The nanobody described here covers a largely helical surface on a DUF6471 domain-containing protein from Gammaproteobacteria. On this patch, methionine, leucine, alanine and phenylalanine side chains lie beside a glutamine, an arginine and the adjoining loops.

Target sequence: MKFFDSPTMRETIHRLLRSQMALKGVDYNSLSQRLAMLGVAQTATNLRSKVNHGTLGAQLFIYIQFALGIDDLELDGIKAIYQDVENDLKLQAADDISRSAATVEEQLLTTNPPQNS

Starting nanobody: DVQLVESGGGLVQAGGSLRVSCAASGRGVSRLNMGWFRQAPGKEREFVAAIKWRGDSTYYADSVKGRFTISRDSAKNTVYLQMNSLKPEDTAVYYCAAQDPRKLLDYLGTPLKIYWGQGTQVTVSS

Structure prediction before any mutation:
């Protein structure tokens, strides 16, 4: 059985954790050190990769909340990030369509008598 | 308000042994997780070993497993790192580290930051 994988949720997790790290002023080296003291062995490089890709497991996610001192994990905030990610993906798709339409228009303009200036 | 003072560093030949100590003082030090990190010149500080405040759990970096032993004297609030079979690549400044795990139970949301000692130099000659 294949585990569920959502690009929207992966990006949501990425944005959530990056914003928490920024709020607390904690970089990946410091985060790695804090986790190691809890017995959670994660190099700074591995943490960066897992956070950037949104691929960390639930246990590591919770330990990161502990290490950062996050006392209030509110679903409303997570839902807001999720919605922002969805909106960004929709704008990206719309922009891709507009670029394709502009490319077709450009091609039509260039098939009339060409202007080599 | 936690203060950590390392001692016991020095020069030792490869294959030798050395014990470094870290005494903790201040409020609540009997309930600190304690450990050791090290930093060689031009390298990032890396985890070496940790012991939880109850003394029932120890953790080691793969590079030191079987050679280093962390232990704790709870009455003295002192942690020790016994380093055996030392190699030139173990040469580094060794930093004592402490972390208050009670912050996990603190409804104020205080981060689990690390308190650092000033470090003690360990040099392993070939």
């Amino acid at each position: 059985m294949k585990f569920f994988d959502s690009p929207t949720m992966r990006e949501t997790i990425h944005r959530l954790l990056r914003s928490q790290m920024a709020l607390k002023g904690v970089d990946y080296n410091s985060l790695s050190q804090r986790l190691a003291m809890l017995g959670v062995a994660q190099t700074a490089t591995n943490l960066r990769s897992k956070v950037n890709h949104g691929t960390l497991g639930a246990q590591l996610f919770i330990y990161i909340q502990f290490a950062l001192g996050i006392d209030d994990l509110e679903l409303d905030g997570i839902k807001a990030i999720y919605q922002d990610v969805e909106n960004d993906l929709k704008l990206q798709a719309a922009d891709d369509i507009s670029r394709s339409a502009a490319t077709v228009e450009e091609q039509l303009l260039t098939t009339n008598p060409p202007q080599n200036s | 308000d936690v203060q950590l003072v390392e001692s016991g560093g020095g020069l030792v030949q490869a294959g030798g042994s050395l014990r470094v100590s870290c005494a903790a003082s201040g409020r609540g030090v009997s309930r600190l997780n304690m450990g050791w990190f090290r930093q060689a010149p031009g390298k990032e500080r890396e985890f070496v070993a940790a012991i939880k405040w109850r003394g029932d759990s120890t953790y080691y970096a793969d590079s030191v497993k079987g050679r280093f032993t962390i232990s704790r004297d709870s009455a003295k609030n002192t942690v020790y790192l016994q380093m055996n079979s030392l190699k030139p690549e173990d040469t580094a400044v060794y930093y004592c580290a402490a972390q208050d795990p009670r912050k996990l139970l603190d409804y104020l949301g205080t981060p689990l930051k690390i308190y650092w000692g000033q470090g003690t130099q360990v040099t392993v000659s070939s």

All structures are models, and every effect on binding is computed from them rather than measured. Residues are numbered sequentially along each chain, without an antibody numbering scheme.

At the start, the binder's framework residues Phe37, Phe47 and Trp116 lie against the target helix bearing Gln33, Ala36 and Met37. CDR2 touches target Met37 and Gly39, while CDR3 stretches from that helix to target Phe66 and Ala67. Each mutant is made from the current lead, meaning the best design so far.

## Methionine at 52

With methionine in place of Lys52 in the binder's CDR2, predicted binding is weaker. The lysine only grazes target Leu38, and the mutant cannot be placed on the target with confidence. So faint an original contact does not explain the loss. The starting design remains the current lead.

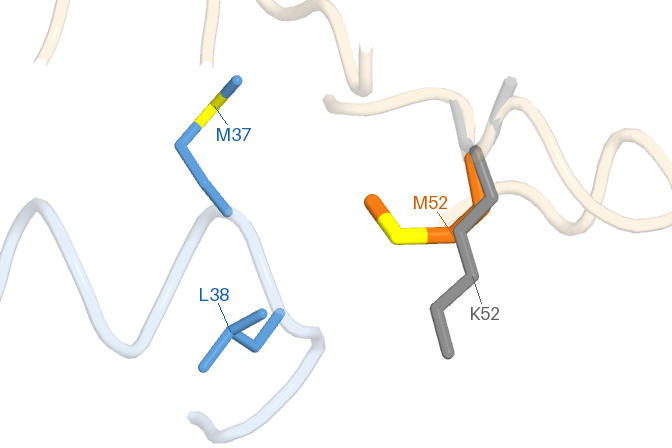
Methionine (orange) in place of Lys52 (gray), overlaid on the earlier pose, with target Met37 and Leu38 in blue. In every panel, a dashed line is a polar contact in that particular model; the text counts only contacts that most of the models share.

## Methionine at 97

Methionine in place of Ala97, at the base of the binder's CDR3, is predicted to be harmful. The alanine's methyl group rests against target Met37, whereas the mutant has no reliable docking position. Both side chains are nonpolar, so the likely trouble is a lack of room for the longer one. Alanine stays.

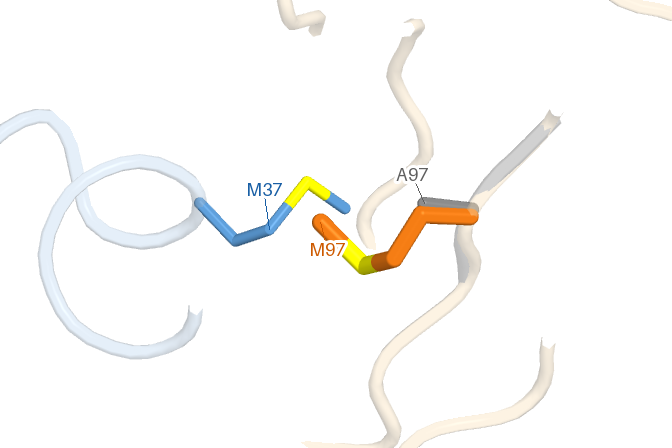
Methionine in place of Ala97, superimposed on the earlier pose beside target Met37.

## Histidine at 33

The modelled interface deteriorates with histidine in place of Asn33 in the binder's CDR1. The asparagine lightly touches target Met37 and Leu38, and the histidine mutant's placement is uncertain. A bulkier, rigid ring may fit poorly at this end of the target helix. The substitution is dropped.

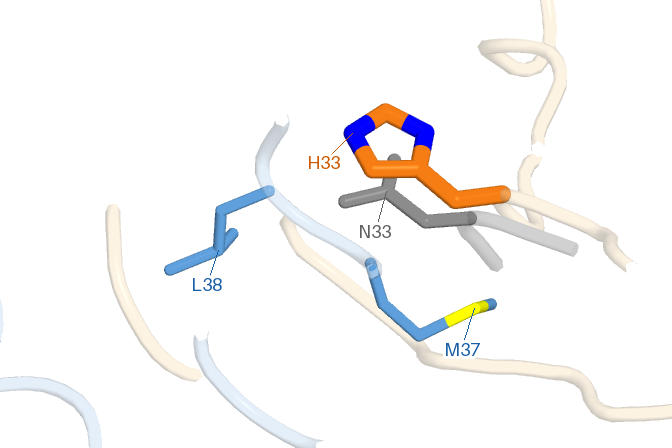
Histidine in place of Asn33, near target Met37 and Leu38.

## Alanine at 99

With alanine in place of Gln99 in the binder's CDR3, computed binding goes up. The glutamine forms a hydrogen bond to the backbone of target Arg34 and lies against Met37 and Leu38, while alanine keeps only the Met37 contact. Elsewhere, binder Asn33 gains a hydrogen bond to the backbone of target Met37, and binder Pro111 settles against target Val26 and Arg34, although binder Leu112 loses its contact with target Phe66.

The smaller side chain probably lets the neighboring loops seat better, which would repay the loss of a direct hydrogen bond. This mutant becomes the current lead.

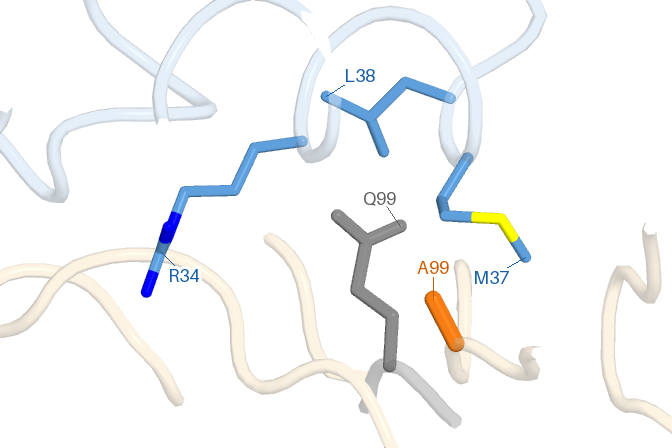
Alanine in place of Gln99, with target Arg34, Met37 and Leu38.

## Alanine at 111

Alanine in place of Pro111 in the binder's CDR3 makes the modelled interaction much weaker. The proline nestles against target Val26, Arg34 and Leu68, and without it no convincing complex emerges. Its ring both offers a nonpolar surface and restricts the backbone, so alanine may sacrifice packing and loop shape together. Proline is retained.

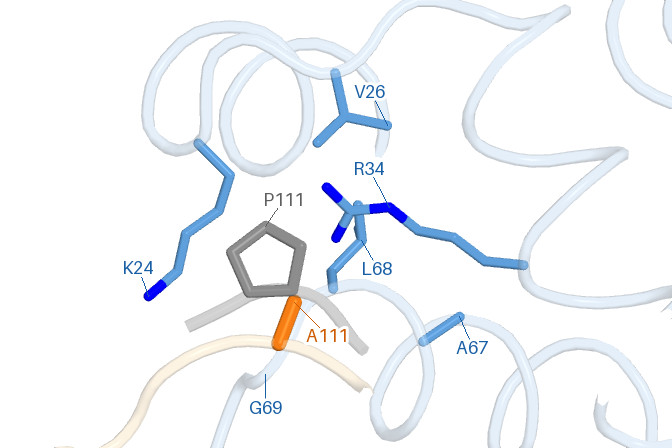
Alanine in place of Pro111, among target residues including Val26, Arg34 and Leu68.

## Arginine at 59

Computed binding goes down with arginine in place of Tyr59 in the binder's CDR2. In the current lead, the tyrosine lies on target Gly39 and forms hydrogen bonds to the backbone of target Ala36 and Gly39. The mutant's position is too uncertain to assign contacts. Glycine leaves the main chain exposed, which plausibly suits a flat ring with a hydroxyl better than a flexible, charged chain. The lead keeps its tyrosine.

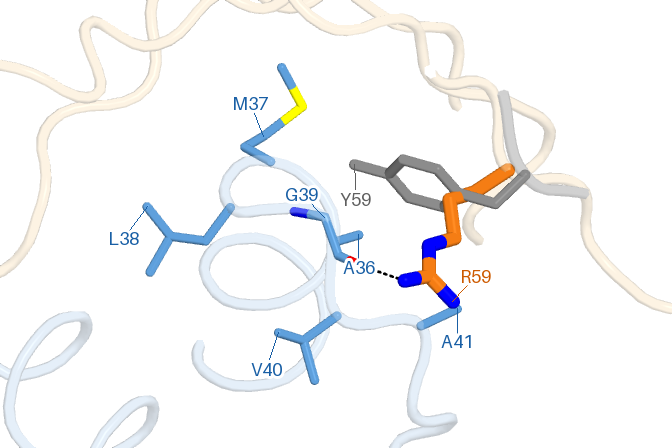
Arginine in place of Tyr59, beside the target stretch from Ala36 to Ala41.

## Tyrosine at 35

Tyrosine in place of Gly35 in the binder's CDR1 is predicted to be very harmful. The glycine just reaches target Met37, and the mutant finds no dependable fit. Having no side chain here may leave space for the target's methionine, space that an aromatic ring would fill. Glycine stays.

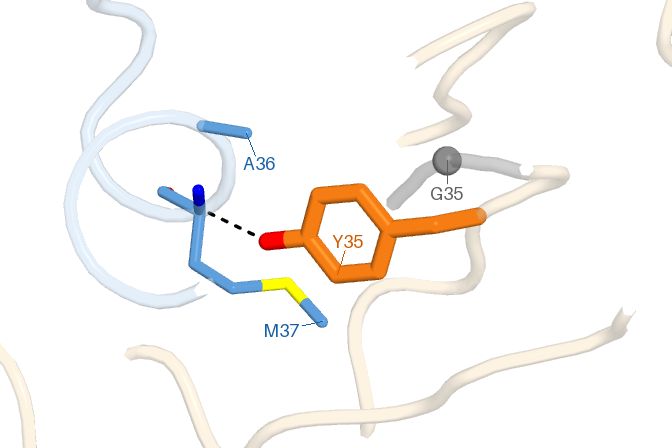
Tyrosine in place of Gly35, with target Ala36 and Met37.

## Asparagine at 112

With asparagine in place of Leu112 in the binder's CDR3, the modelled interface deteriorates sharply. The leucine presses against target Arg34 and Leu38, while its backbone forms hydrogen bonds with target Arg34 and the backbone of target Ala67. No trustworthy arrangement is found for the mutant. Asparagine is polar, so it probably packs poorly here and may unsettle those backbone bonds as well. The current lead is unchanged.

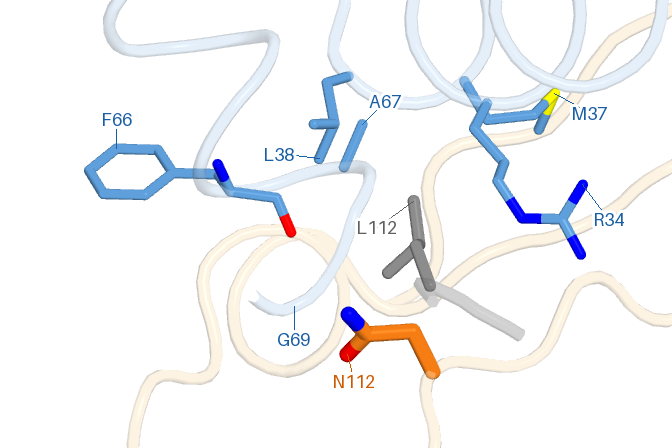
Asparagine in place of Leu112, overlaid on the earlier pose near target Arg34, Leu38, Phe66 and Ala67.

## Substitutions at 34, 103 and 110

This mutant has tyrosine in place of Met34 in the binder's CDR1, plus serine in place of Lys103 and valine in place of Thr110 in CDR3. Predicted binding is stronger. Both before and after, binder position 34 only brushes target Met37, position 103 has no lasting contact, and position 110 skims target Lys24, Leu68 and Gly69. The contacts do not explain the gain, and no single substitution can be credited. All three pass into the current lead.

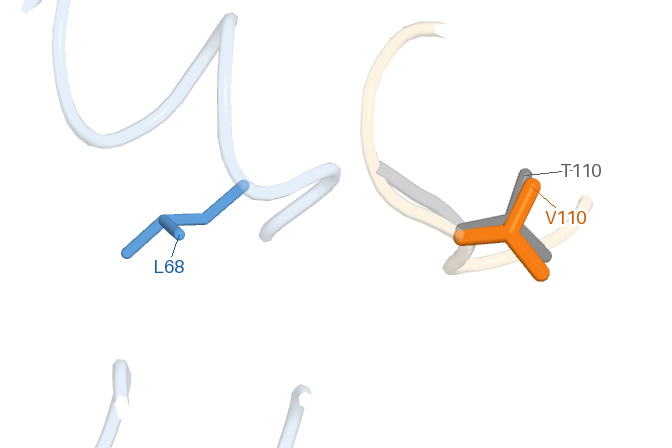
Valine in place of Thr110, beside target Leu68.

## Glutamate at 110

Glutamate in place of Val110 in the binder's CDR3 is predicted to be harmless, leaving computed binding about the same. Either residue makes only glancing contact with target Lys24, Leu68 and Gly69, and no salt bridge to the lysine appears. The position seems peripheral enough to accept a nonpolar or an acidic side chain. The current lead keeps valine.

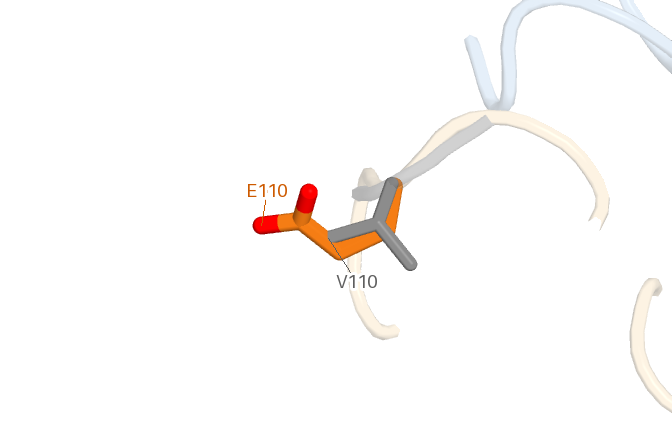
Glutamate in place of Val110, with no target residue close enough to be drawn.

## Methionine at 52 in a different background

With methionine in place of Lys52 in the binder's CDR2, the modelled interface improves. Where lysine only grazes target Leu38 and Gly39, methionine packs against both, and binder Tyr107 gains a contact with target Asp71. An uncharged, flexible side chain is a reasonable partner for a leucine.

The same substitution is predicted to be harmful in the starting design, so that chemistry cannot be the whole reason. The substitutions since adopted at binder positions 34, 99, 103 and 110 may seat the nanobody so that methionine can reach its partners, though which of them matters is not isolated. Methionine is carried forward.

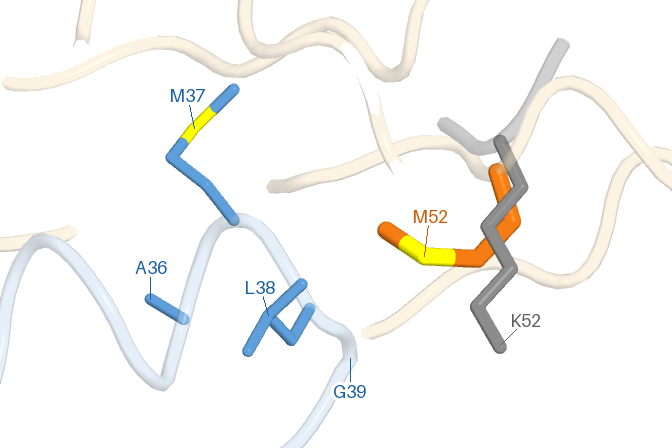
Methionine in place of Lys52, with target Ala36, Met37, Leu38 and Gly39.

## Serine at 108

The modelled interaction gets stronger with serine in place of Leu108 in the binder's CDR3. Both residues make only marginal contact with target Asp71, so the contacts offer no clear explanation. A small polar group may simply be better suited than leucine to an edge beside a carboxylate. Serine joins the current lead.

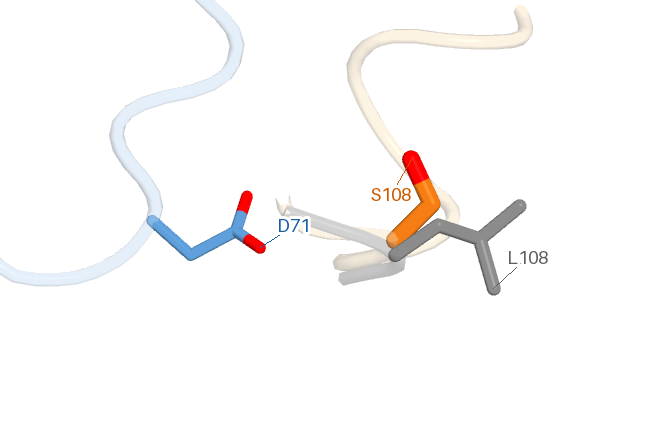
Serine in place of Leu108, near target Asp71.

## Leucine at 31

Leucine in place of Arg31 in the binder's CDR1 leaves predicted binding essentially unchanged. Neither side chain touches the target consistently, which probably explains why exchanging a positive charge for a hydrocarbon matters so little. Arginine is retained.

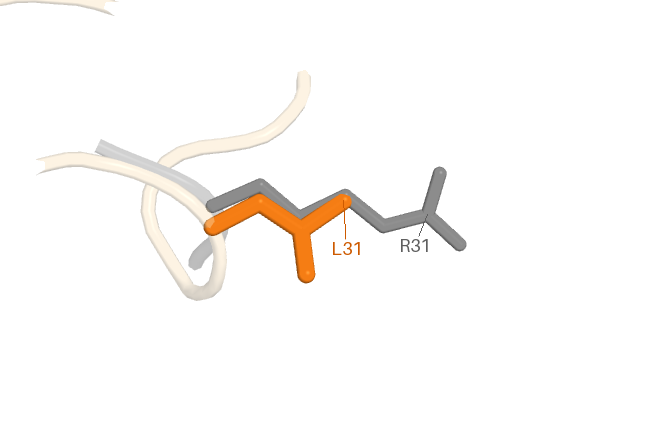
Leucine in place of Arg31, with no target residue near enough to show.

## Substitutions at 35, 59 and 114

The binder receives methionine in place of Gly35 in CDR1, arginine in place of Tyr59 in CDR2 and tyrosine in place of Ile114 in CDR3. Computed binding goes down steeply. In the current lead, the glycine lightly touches target Met37, the tyrosine covers target Gly39, and the isoleucine fits against target Gln33, Arg34 and Met37. The mutant cannot be docked reliably.

Arginine at 59 and a different large residue at 35 are each predicted to be harmful alone in an earlier lead, so both changes are suspects. The effect of tyrosine at 114 cannot be separated from theirs. None is kept.

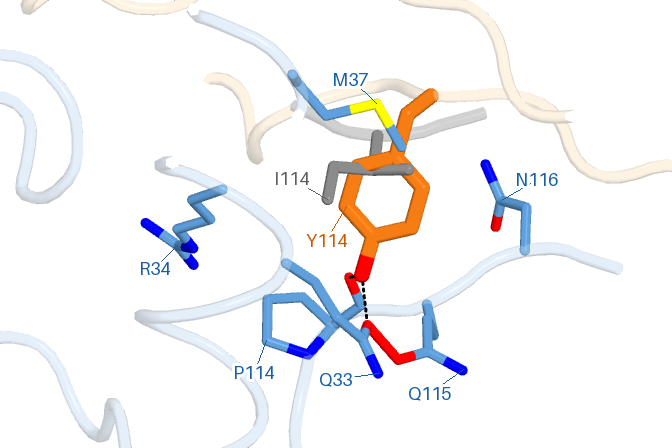
Tyrosine in place of Ile114, with target residues including Gln33, Arg34 and Met37.

## Substitutions at 107, 109 and 111

The binder's CDR3 receives arginine in place of Tyr107, leucine in place of Gly109 and arginine in place of Pro111. Predicted binding is far weaker. In the current lead, the tyrosine lies against target Asp71 and the glycine's backbone forms hydrogen bonds with target Lys24 and Asp71, but neither replacement holds a steady contact. The proline's packing against target Lys24, Val26, Arg34 and Leu68 gives way to an arginine resting on target Gly69.

Binder Leu112 also loses its backbone hydrogen bonds to target Arg34 and Ala67, suggesting that this whole stretch of loop is displaced. That fits the earlier result of removing the proline, although any of the three substitutions could contribute. The current lead stands.

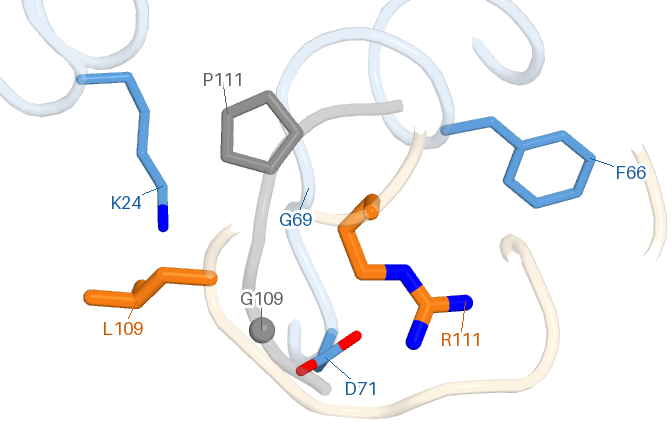
Arginine in place of Pro111 and leucine in place of Gly109, with the old binder overlaid on the new pose near target Lys24, Phe66, Gly69 and Asp71.

## The resulting design

The best design overall is the lead that acquires serine at 108. It differs from the starting nanobody by Tyr34, Met52, Ala99, Ser103, Ser108 and Val110. Its predicted binding is far stronger than at the start, and its interface is modelled with confidence.

Final nanobody: DVQLVESGGGLVQAGGSLRVSCAASGRGVSRLNYGWFRQAPGKEREFVAAIMWRGDSTYYADSVKGRFTISRDSAKNTVYLQMNSLKPEDTAVYYCAAADPRSLLDYSGVPLKIYWGQGTQVTVSS

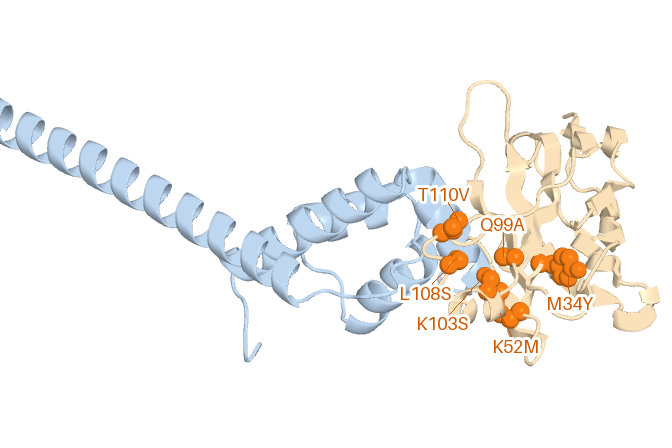
The whole final complex, with the target in pale blue, the binder in pale orange and the side chains that differ from the start as orange spheres.

## What this target wants from a binder

The predictions favor a nonpolar cradle with enough room for target Met37. Binder Phe37 and Ile114 supply large hydrophobic surfaces, while Gly35, Ala97 and Ala99 do best small. Binder Asn33 adds a hydrogen bond to that methionine's backbone and is preferred to histidine. In the final model, the framework extends the interface, with binder Phe47 on target Ala36, binder Trp116 on target Gln33 and binder Glu44 hydrogen-bonded to target Asn29, though none of these is varied.

Around target Leu38 and Gly39, the models favor tyrosine at binder position 59 and methionine at 52, the latter only in the later background. In CDR3 they favor the rigid Pro111 and hydrophobic Leu112, and the best design has backbone hydrogen bonds from binder Gly109 and Leu112. Serine is preferred to leucine at binder position 108, while positions 31 and 110 tolerate the changes of charge tried.

The predictions argue against bulk at binder positions 35 and 97, arginine at 59, a polar replacement for Leu112 and loss of Pro111. They also caution against keeping a side chain for its hydrogen bond alone, since at position 99 alanine gives better computed binding than glutamine.